Substitutions in a minibinder against V-type ATP synthase subunit E

The target is subunit E of the V-type ATP synthase from Myxococcota, possibly just one domain of it: MAGWRDELVEAVKTKAEREAEEVARHKKRVAEALSAAELALSLGSEALRFTGEKLKEKEQAVELAEEADKIRLALGEVSVTLELLRESAVVRVTFADGKPREFDFAKDRHIAPPDVEEYIGRRALEFVRAAQKANPW

The starting design is a 73-residue minibinder: SSPLVRAMSPKRKRDYRAFLKRLKSVKGFGEFAKKMSAEQLVFAFDLWMAHAERKRRRAAGLDLSAADAALLD

Structure prediction before any mutation:
């Protein structure tokens, strides 16, 4: 709790000072949350690699494309993309051309890295089922 | 070790060490973890433990908040 001196310092701040402080607070929140977002990316990437490996074992022409902050698993027109947005500590999951699901670790303190992995697991099952329906094997 | 980790209860320390051990099995995360502060790792650990508790409660049939239940579904 701030005393009257802290309250006075706050009361005299300019609009520019307040905006700069909010930007700094947000940047700090993002930096603190980035570890969770990166762990979520790593866990989700393992799930997609596993799915791709199992499809390759069944001689499916699956494409697995990995970049530093993005991984995409595709078979024909069916795909799942997992992406880390570092500037915001957001992990984004997109199934085919669907609306992306975003996990914002800076703003939502109730989500956890395993929530992303489990969501990816469900999307991987849907991916496999969709691919089999389109071109049975 | 970090003052943050040293201040943990014995139970919390055991859970934290188990968390770190699990992270070592995540491909490539070991190199990533080397660049993290203790504060960043503890942040991820607390979220990890909250998730584990939500799953435990669901499996045991205990009450969950609406927010916790939504995360598991």
């Amino acid at each position: 709790m701030a005393g009257w001196r802290d309250e006075l310092v706050e009361a005299v701040k300019t609009k520019a000072e307040r905006e700069a402080e909010e930007v700094a607070r947000h940047k700090k929140r993002v930096a603190e949350a980035l570890s969770a977002a990166e762990l979520a990316l790593s866990l989700g990437s393992e799930a997609l690699r596993f799915t791709g490996e199992k499809l390759k074992e069944k001689e499916q022409a699956v494409e697995l494309a990995e970049e530093a902050d993005k991984i995409r698993l595709a078979l024909g027109e069916v795909s799942v993309t997992l992406e880390l947005l570092r500037e915001s500590a957001v992990v984004r999951v997109t199934f085919a051309d669907g609306k992306p699901r975003e996990f914002d670790f800076a703003k939502d303190r109730h989500i956890a890295p395993p929530d992303v992995e489990e969501y990816i697991g469900r999307r991987a099952l849907e991916f496999v089922r969709a691919a089999q329906k389109a071109n049975p094997w | 070790s970090s003052p943050l980790v040293r201040a943990m209860s014995p139970k919390r320390k055991r859970d934290y060490r188990a968390f770190l051990k699990r992270l070592k099995s995540v491909k490539g995360f070991g190199e990533f973890a080397k660049k993290m502060s203790a504060e960043q790792l503890v942040f991820a650990f607390d979220l990890w433990m909250a998730h584990a508790e939500r799953k435990r409660r669901r499996a045991a049939g205990l009450d969950l908040s609406a927010a916790d239940a939504a995360l598991l579904d």

All structures and binding outcomes here are computed predictions, not measurements.

The site has two neighbouring parts. One is a target helix presenting Ala31, Ser35, Ala36, Leu39 and Leu43, bordered by acidic Glu32, Glu38 and Glu46. The other is the target loop from Arg109 to Ala112, which leads into a helix carrying Pro114, Asp115 and Glu118. The binder's fourth helix spans both parts, with earlier segments lying along the first and the C-terminal region beside the second.

1. Predicted binding after F43Y improves on the starting design. Binder Phe43, in the fourth helix, rests against target Glu32, Ala33, Ala36 and Arg109. Tyrosine keeps those contacts and adds a hydrogen bond to Arg109, which plausibly explains the gain in this background: the ring stays, and a hydroxyl suits its polar neighbours. This candidate becomes the running best.

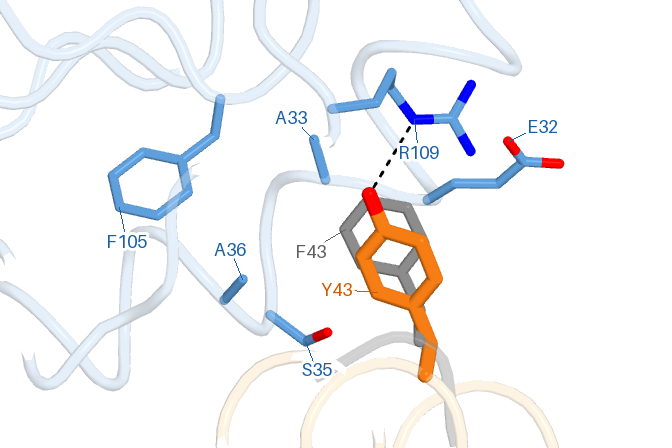
F43Y, with the old side chain gray, the new one orange, and target residues including Glu32, Ala36 and Arg109 blue. Each close-up shows one of several predicted models, with close polar atoms joined by dashes; some don't hold up in repeat predictions, and the text doesn't count them.

2. The next candidate carries R54E and is predicted to bind far more weakly than the running best. Binder Arg54, further along the fourth helix, forms a salt bridge with target Asp115. Glutamate would put two negative charges together, so repulsion is a likely cause, although the variant cannot be placed reliably on the target. Arg54 stays.

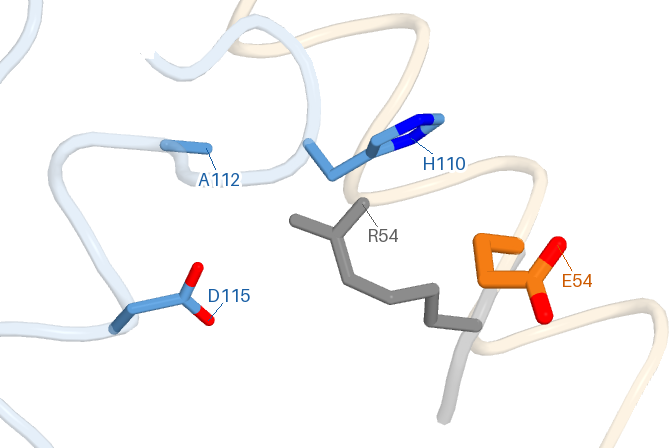
R54E with target His110, Ala112 and Asp115.

3. Engineered into the running best, L71D loosens predicted binding. Binder Leu71, in the fifth helix, lies against target His110, Ile111 and Asp115, whereas aspartate finds no lasting partner. A short acid probably covers this patch poorly and is unwelcome near Asp115. Hydrogen bonds to target Arg109 and Arg122 also disappear, and despite new contacts along the Leu39 helix, the substitution is dropped.

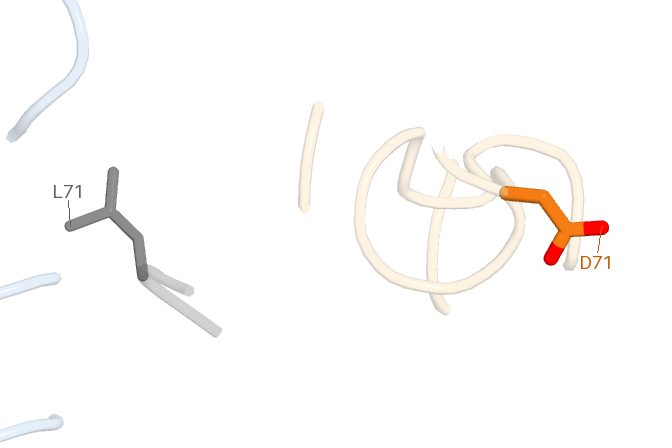
L71D, with the old binder laid onto the new pose and no target residue near enough to draw.

4. With D73E in place, the binder is expected to roughly match the running best. Its terminal Asp73 makes a backbone hydrogen bond to target Arg122, while glutamate only grazes that residue. The charge is unchanged, and that bond seems to matter little. Asp73 is retained.

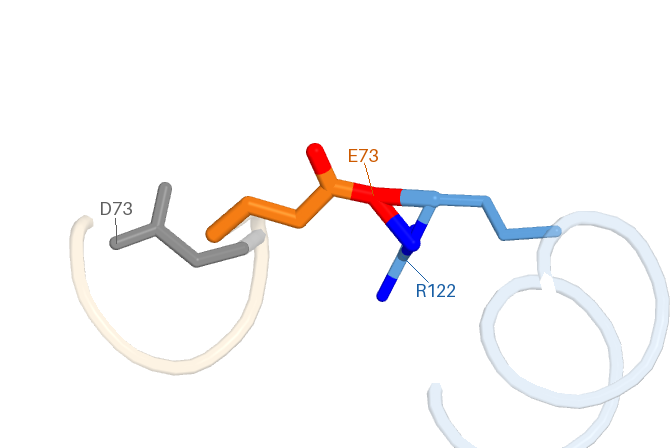
D73E beside target Arg122.

5. After F19Y and H51S together, predicted binding deteriorates. Binder Phe19, in the second helix, only brushes target Leu39, and tyrosine makes no steady contact. Binder His51, in the fourth helix, touches target Ala112, Pro114 and Glu118 and hydrogen bonds to Asp115 and Glu118. Serine keeps only the Pro114 contact and the Asp115 bond, and binder Tyr43 loses its bond to target Arg109. Serine's shorter reach is a reasonable suspect, but the effects are not separated. Neither substitution is kept.

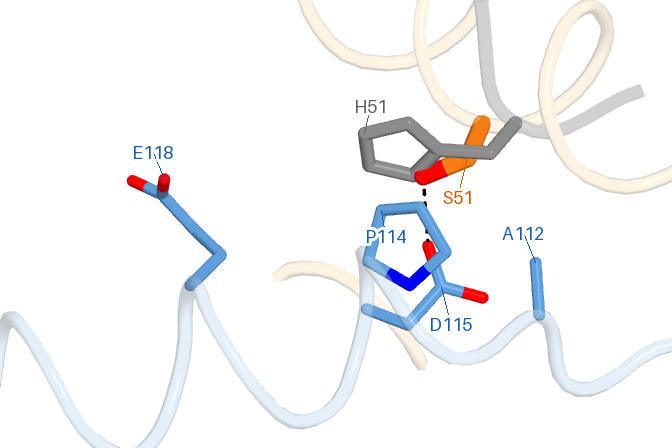
H51S with target Ala112, Pro114, Asp115 and Glu118.

6. The candidate with Q40I is predicted to bind far more strongly than the running best. Binder Gln40, early in the fourth helix, makes only glancing contact with target Ala31 and Ser35. Isoleucine settles against Ala31 and Glu32, probably because a branched hydrocarbon suits the alanine methyl and the glutamate's carbon stem. The gain comes despite lost hydrogen bonds from binder Tyr43 to target Arg109 and from binder His51 to target Glu118. Q40I is carried forward.

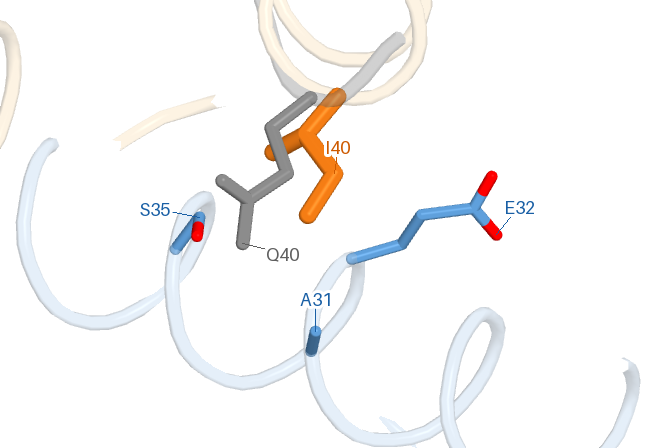
Q40I with target Ala31, Glu32 and Ser35.

7. Introduced together, Y43N and D73E greatly loosen predicted binding. Binder Tyr43 had been lying against target Glu32 and Arg109, and binder Asp73 had its backbone bond to target Arg122. The variant gives no trustworthy arrangement to compare. Since D73E alone was neutral in an earlier background, losing the broad aromatic surface at position 43 is the likelier cause. Both are discarded.

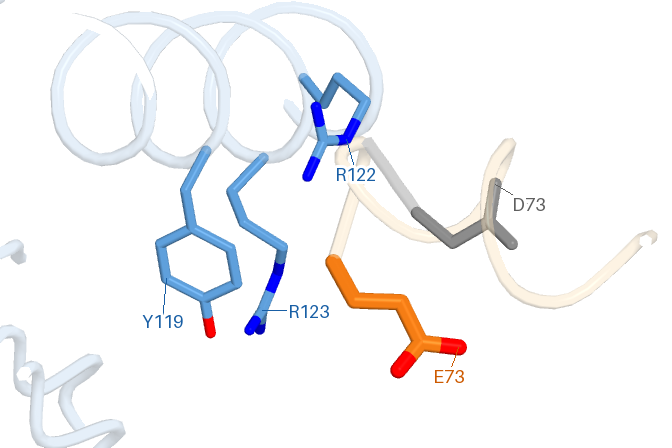
D73E, with the variant laid onto the earlier design's pose, near target Tyr119, Arg122 and Arg123.

8. With V26R and L47Q in place, the binder is expected to underperform the running best by a wide margin. Binder Val26, in a loop, touches target Ser42, while Leu47, midway along the binder's fourth helix, nestles against target His110, Ala112 and Pro113. Both substitutions put polar groups where hydrocarbon met the target, which may spoil the fit. The new binding geometry is too uncertain to assign blame, and neither is kept.

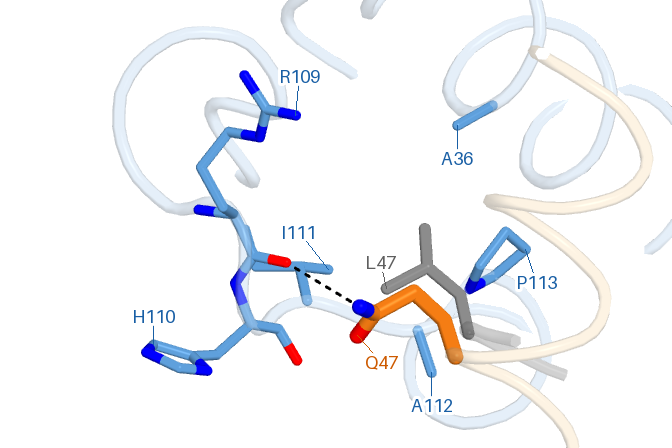
L47Q with target residues including His110, Ala112 and Pro113.

9. Predicted binding after F32K and A44L improves. At binder position 32, in the third helix, lysine keeps phenylalanine's contact with target Glu38 and adds a salt bridge to it, though it also approaches the like charge of target Arg86. In the fourth helix, Ala44 had no steady contact, whereas leucine reaches target Ser35 and Ala36. Meanwhile, the salt bridge to target Glu118 passes from binder Lys55 to Arg58. Charge pairing, better filling or both could explain the gain, and both substitutions join the running best.

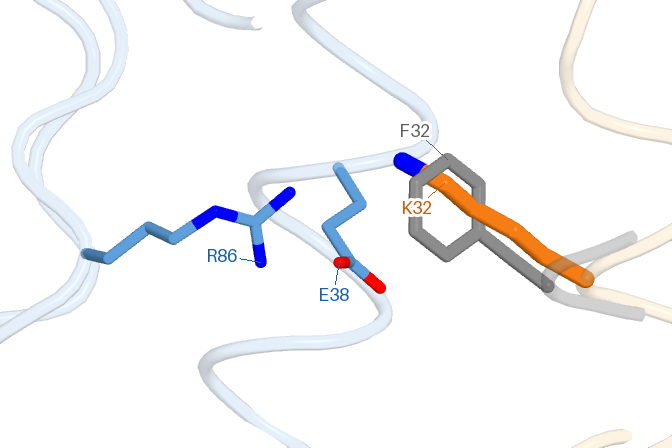
F32K with target Glu38 and Arg86.

10. The M36L candidate is predicted to bind about as strongly as the running best. Binder Met36 sits in a loop against target Ser35, which leucine only skims. Elsewhere, a contact with target Leu39 returns and one with Ser42 goes, so these small shifts may cancel. Met36 stays.

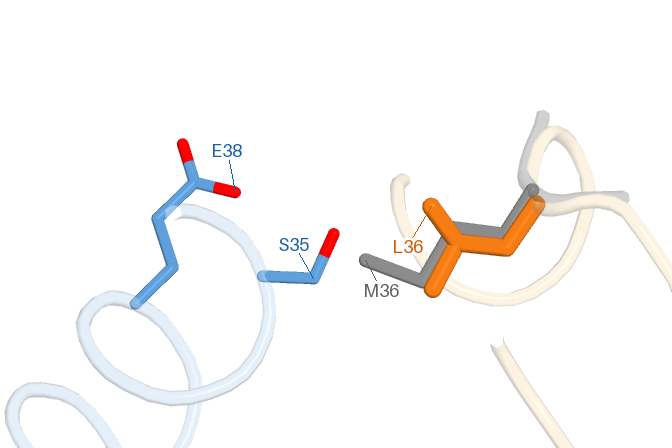
M36L with target Ser35 and Glu38.

11. Built into the running best, K35E preserves predicted binding. Neither lysine nor glutamate at this position in the binder's third helix engages the target consistently, which probably explains why a charge reversal is tolerated. It is not adopted.

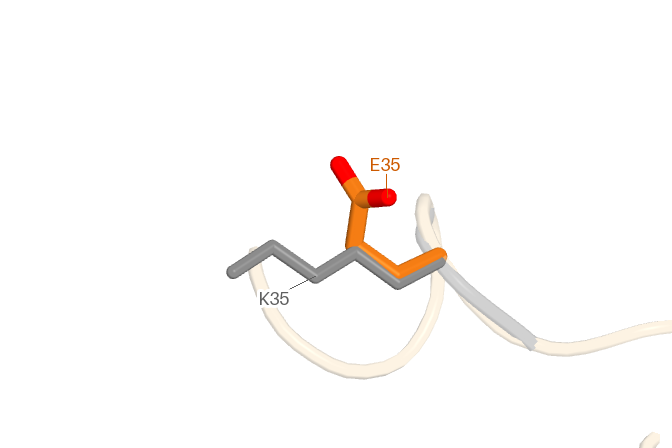
K35E, with no target residue close enough to show.

12. With Y43F in place, the binder roughly matches the running best in predicted binding. Either ring lies against target Glu32 and Arg109. The hydrogen bond seen in candidate 1 was already lost when Q40I came in, so the hydroxyl appears to have little left to contribute. The binder keeps Tyr43.

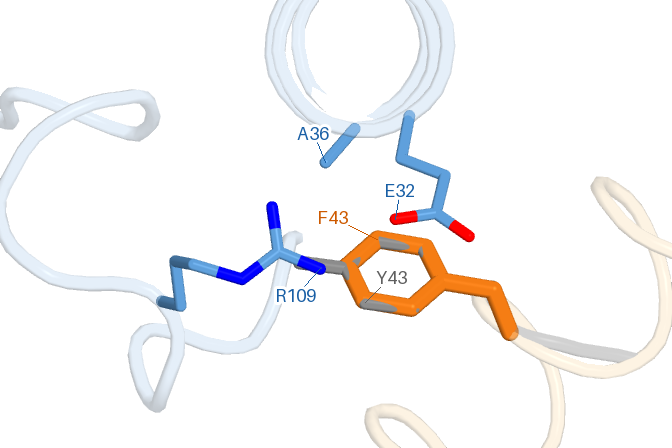
Y43F with target Glu32, Ala36 and Arg109.

13. After V26R and D73E, predicted binding remains comparable. Binder Val26 touches target Ser42 and Leu43. Arginine keeps the Leu43 contact, hydrogen bonds to Ser42 and pairs with target Glu46, but binder Arg22 loses its own salt bridge to Glu46, so this may be an even trade. At the binder's terminus, Glu73 gives up a backbone bond to target Arg123 and only brushes Arg101 and Tyr119. Neither is kept. Tolerance of V26R here points toward L47Q as the problem in candidate 8, though the backgrounds differ.

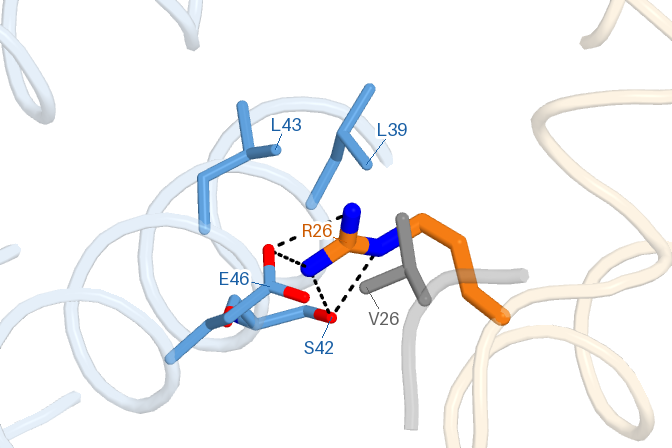
V26R with target Leu39, Ser42, Leu43 and Glu46.

14. The candidate combining S25K and L44H is expected to bind about as strongly as the running best. Binder position 25, in the second helix, hardly reaches target Glu46 with either side chain. Binder His44 keeps leucine's contacts with target Ser35 and Ala36, adds Leu39 and hydrogen bonds to Ser35. Binder Phe29, Lys32 and Met36 each lose some packing, perhaps offsetting those additions. The running best is unchanged.

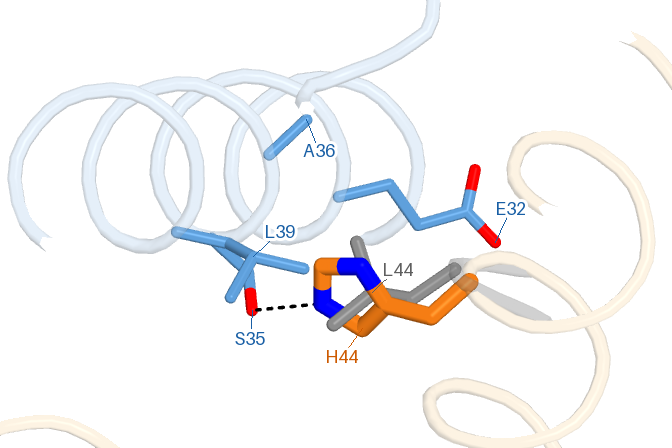
L44H with target Glu32, Ser35, Ala36 and Leu39.

15. Engineered into the running best, K27R leaves predicted binding about the same. Binder Lys27, in a loop, lies against the similarly charged target Arg49. Arginine adds a salt bridge to target Glu66 but remains beside Arg49. The contacts alone do not explain why the new bridge brings no benefit. Lys27 stays.

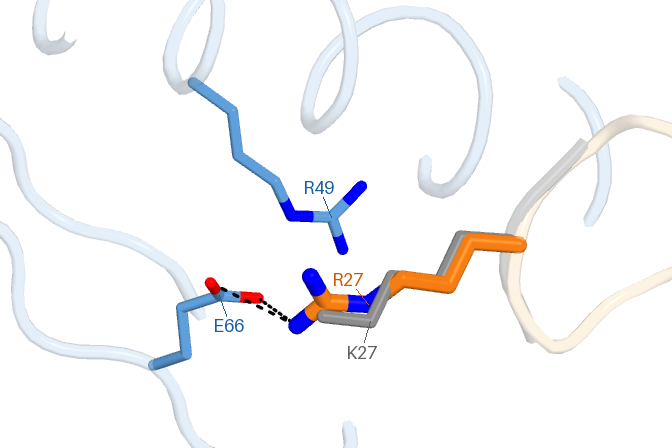
K27R with target Arg49 and Glu66.

16. With A33V and Y43F in place, the binder is predicted to be on a par with the running best. Binder position 33, in the third helix, has no lasting target contact as alanine or valine, and Phe43 again keeps the ring against target Glu32 and Arg109. Some packing on target Ser35, Glu38 and Leu43 is lost at no evident cost. Neither substitution is carried forward.

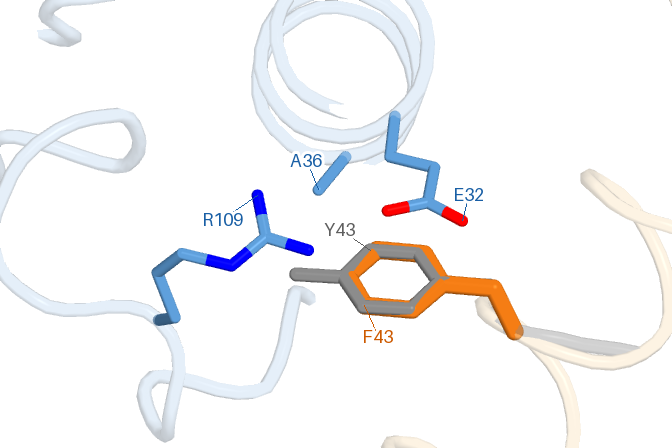
Y43F beside target Glu32, Ala36 and Arg109.

17. Predicted binding after E39Y remains comparable. Binder Glu39, near the start of the fourth helix, only grazes target Lys28, and tyrosine finds no steady partner. The position seems too peripheral for either the charge or the ring to matter, and Glu39 stays.

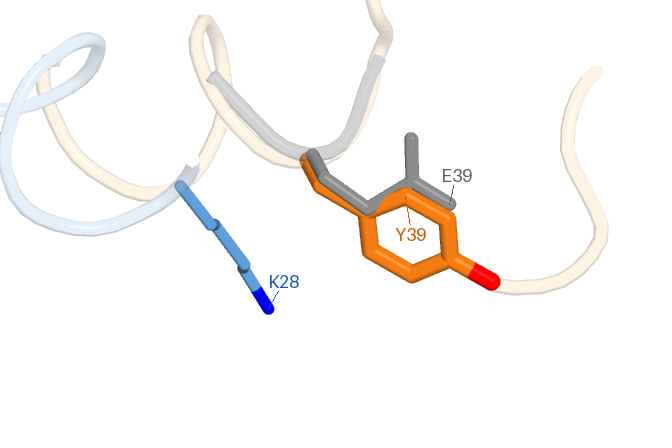
E39Y near target Lys28.

18. The candidate with V26I and H51Y is predicted to bind about as well as the running best. Binder Ile26 keeps valine's contacts with target Ser42 and Leu43 and extends to Glu46. Binder Tyr51 still touches target Pro114, adds packing on Ala112 and Asp115, and hydrogen bonds to Glu118 in place of Asp115. Contacts lost elsewhere, with target Glu38, Arg101 and His110, may balance these gains. Neither is adopted.

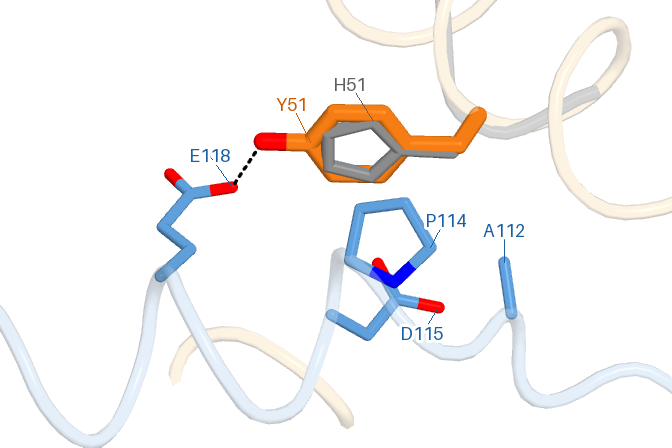
H51Y with target Ala112, Pro114, Asp115 and Glu118.

The best design overall is candidate 9, which carries F32K, Q40I, F43Y and A44L and is predicted to bind far better than the start, with a confidently modelled interface: SSPLVRAMSPKRKRDYRAFLKRLKSVKGFGEKAKKMSAEILVYLFDLWMAHAERKRRRAAGLDLSAADAALLD

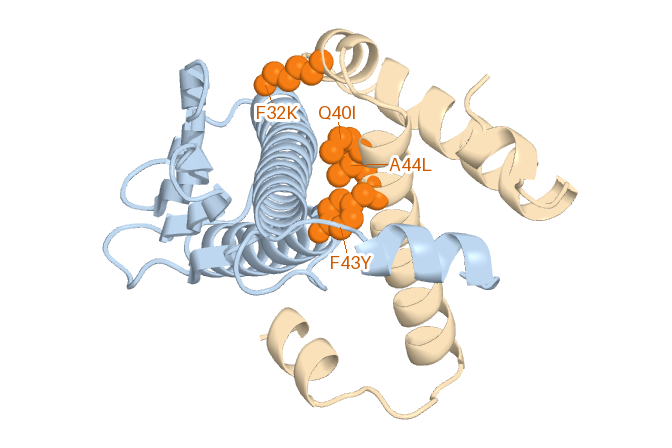
The whole final complex, with the target pale blue, the binder pale orange and the side chains that differ from the start as orange spheres.

For this target, the predictions favor a binder helix that lays hydrophobic side chains across both parts of the site and then meets the acidic surface with positive charge. The clearest preferences are isoleucine at binder position 40, against target Ala31 and Glu32, and arginine at 54, opposite target Asp115. Position 43 appears to need an aromatic ring, with tyrosine and phenylalanine comparable in the best design. Leucine suits position 71 and probably 47, both near the target segment from His110 to Asp115.

Binder Lys32, facing target Glu38, and Leu44, over target Ser35 and Ala36, are favored as a pair. Paired substitutions also suggest that position 44 accepts histidine, and that 51 suits a ring able to hydrogen bond. The changes tried at binder positions 27, 35, 36, 39 and 73 make little predicted difference. The predictions argue against acids at 54 or 71 and, less directly, against trading the side chains at 43, 47 or 51 for asparagine, glutamine or serine, respectively.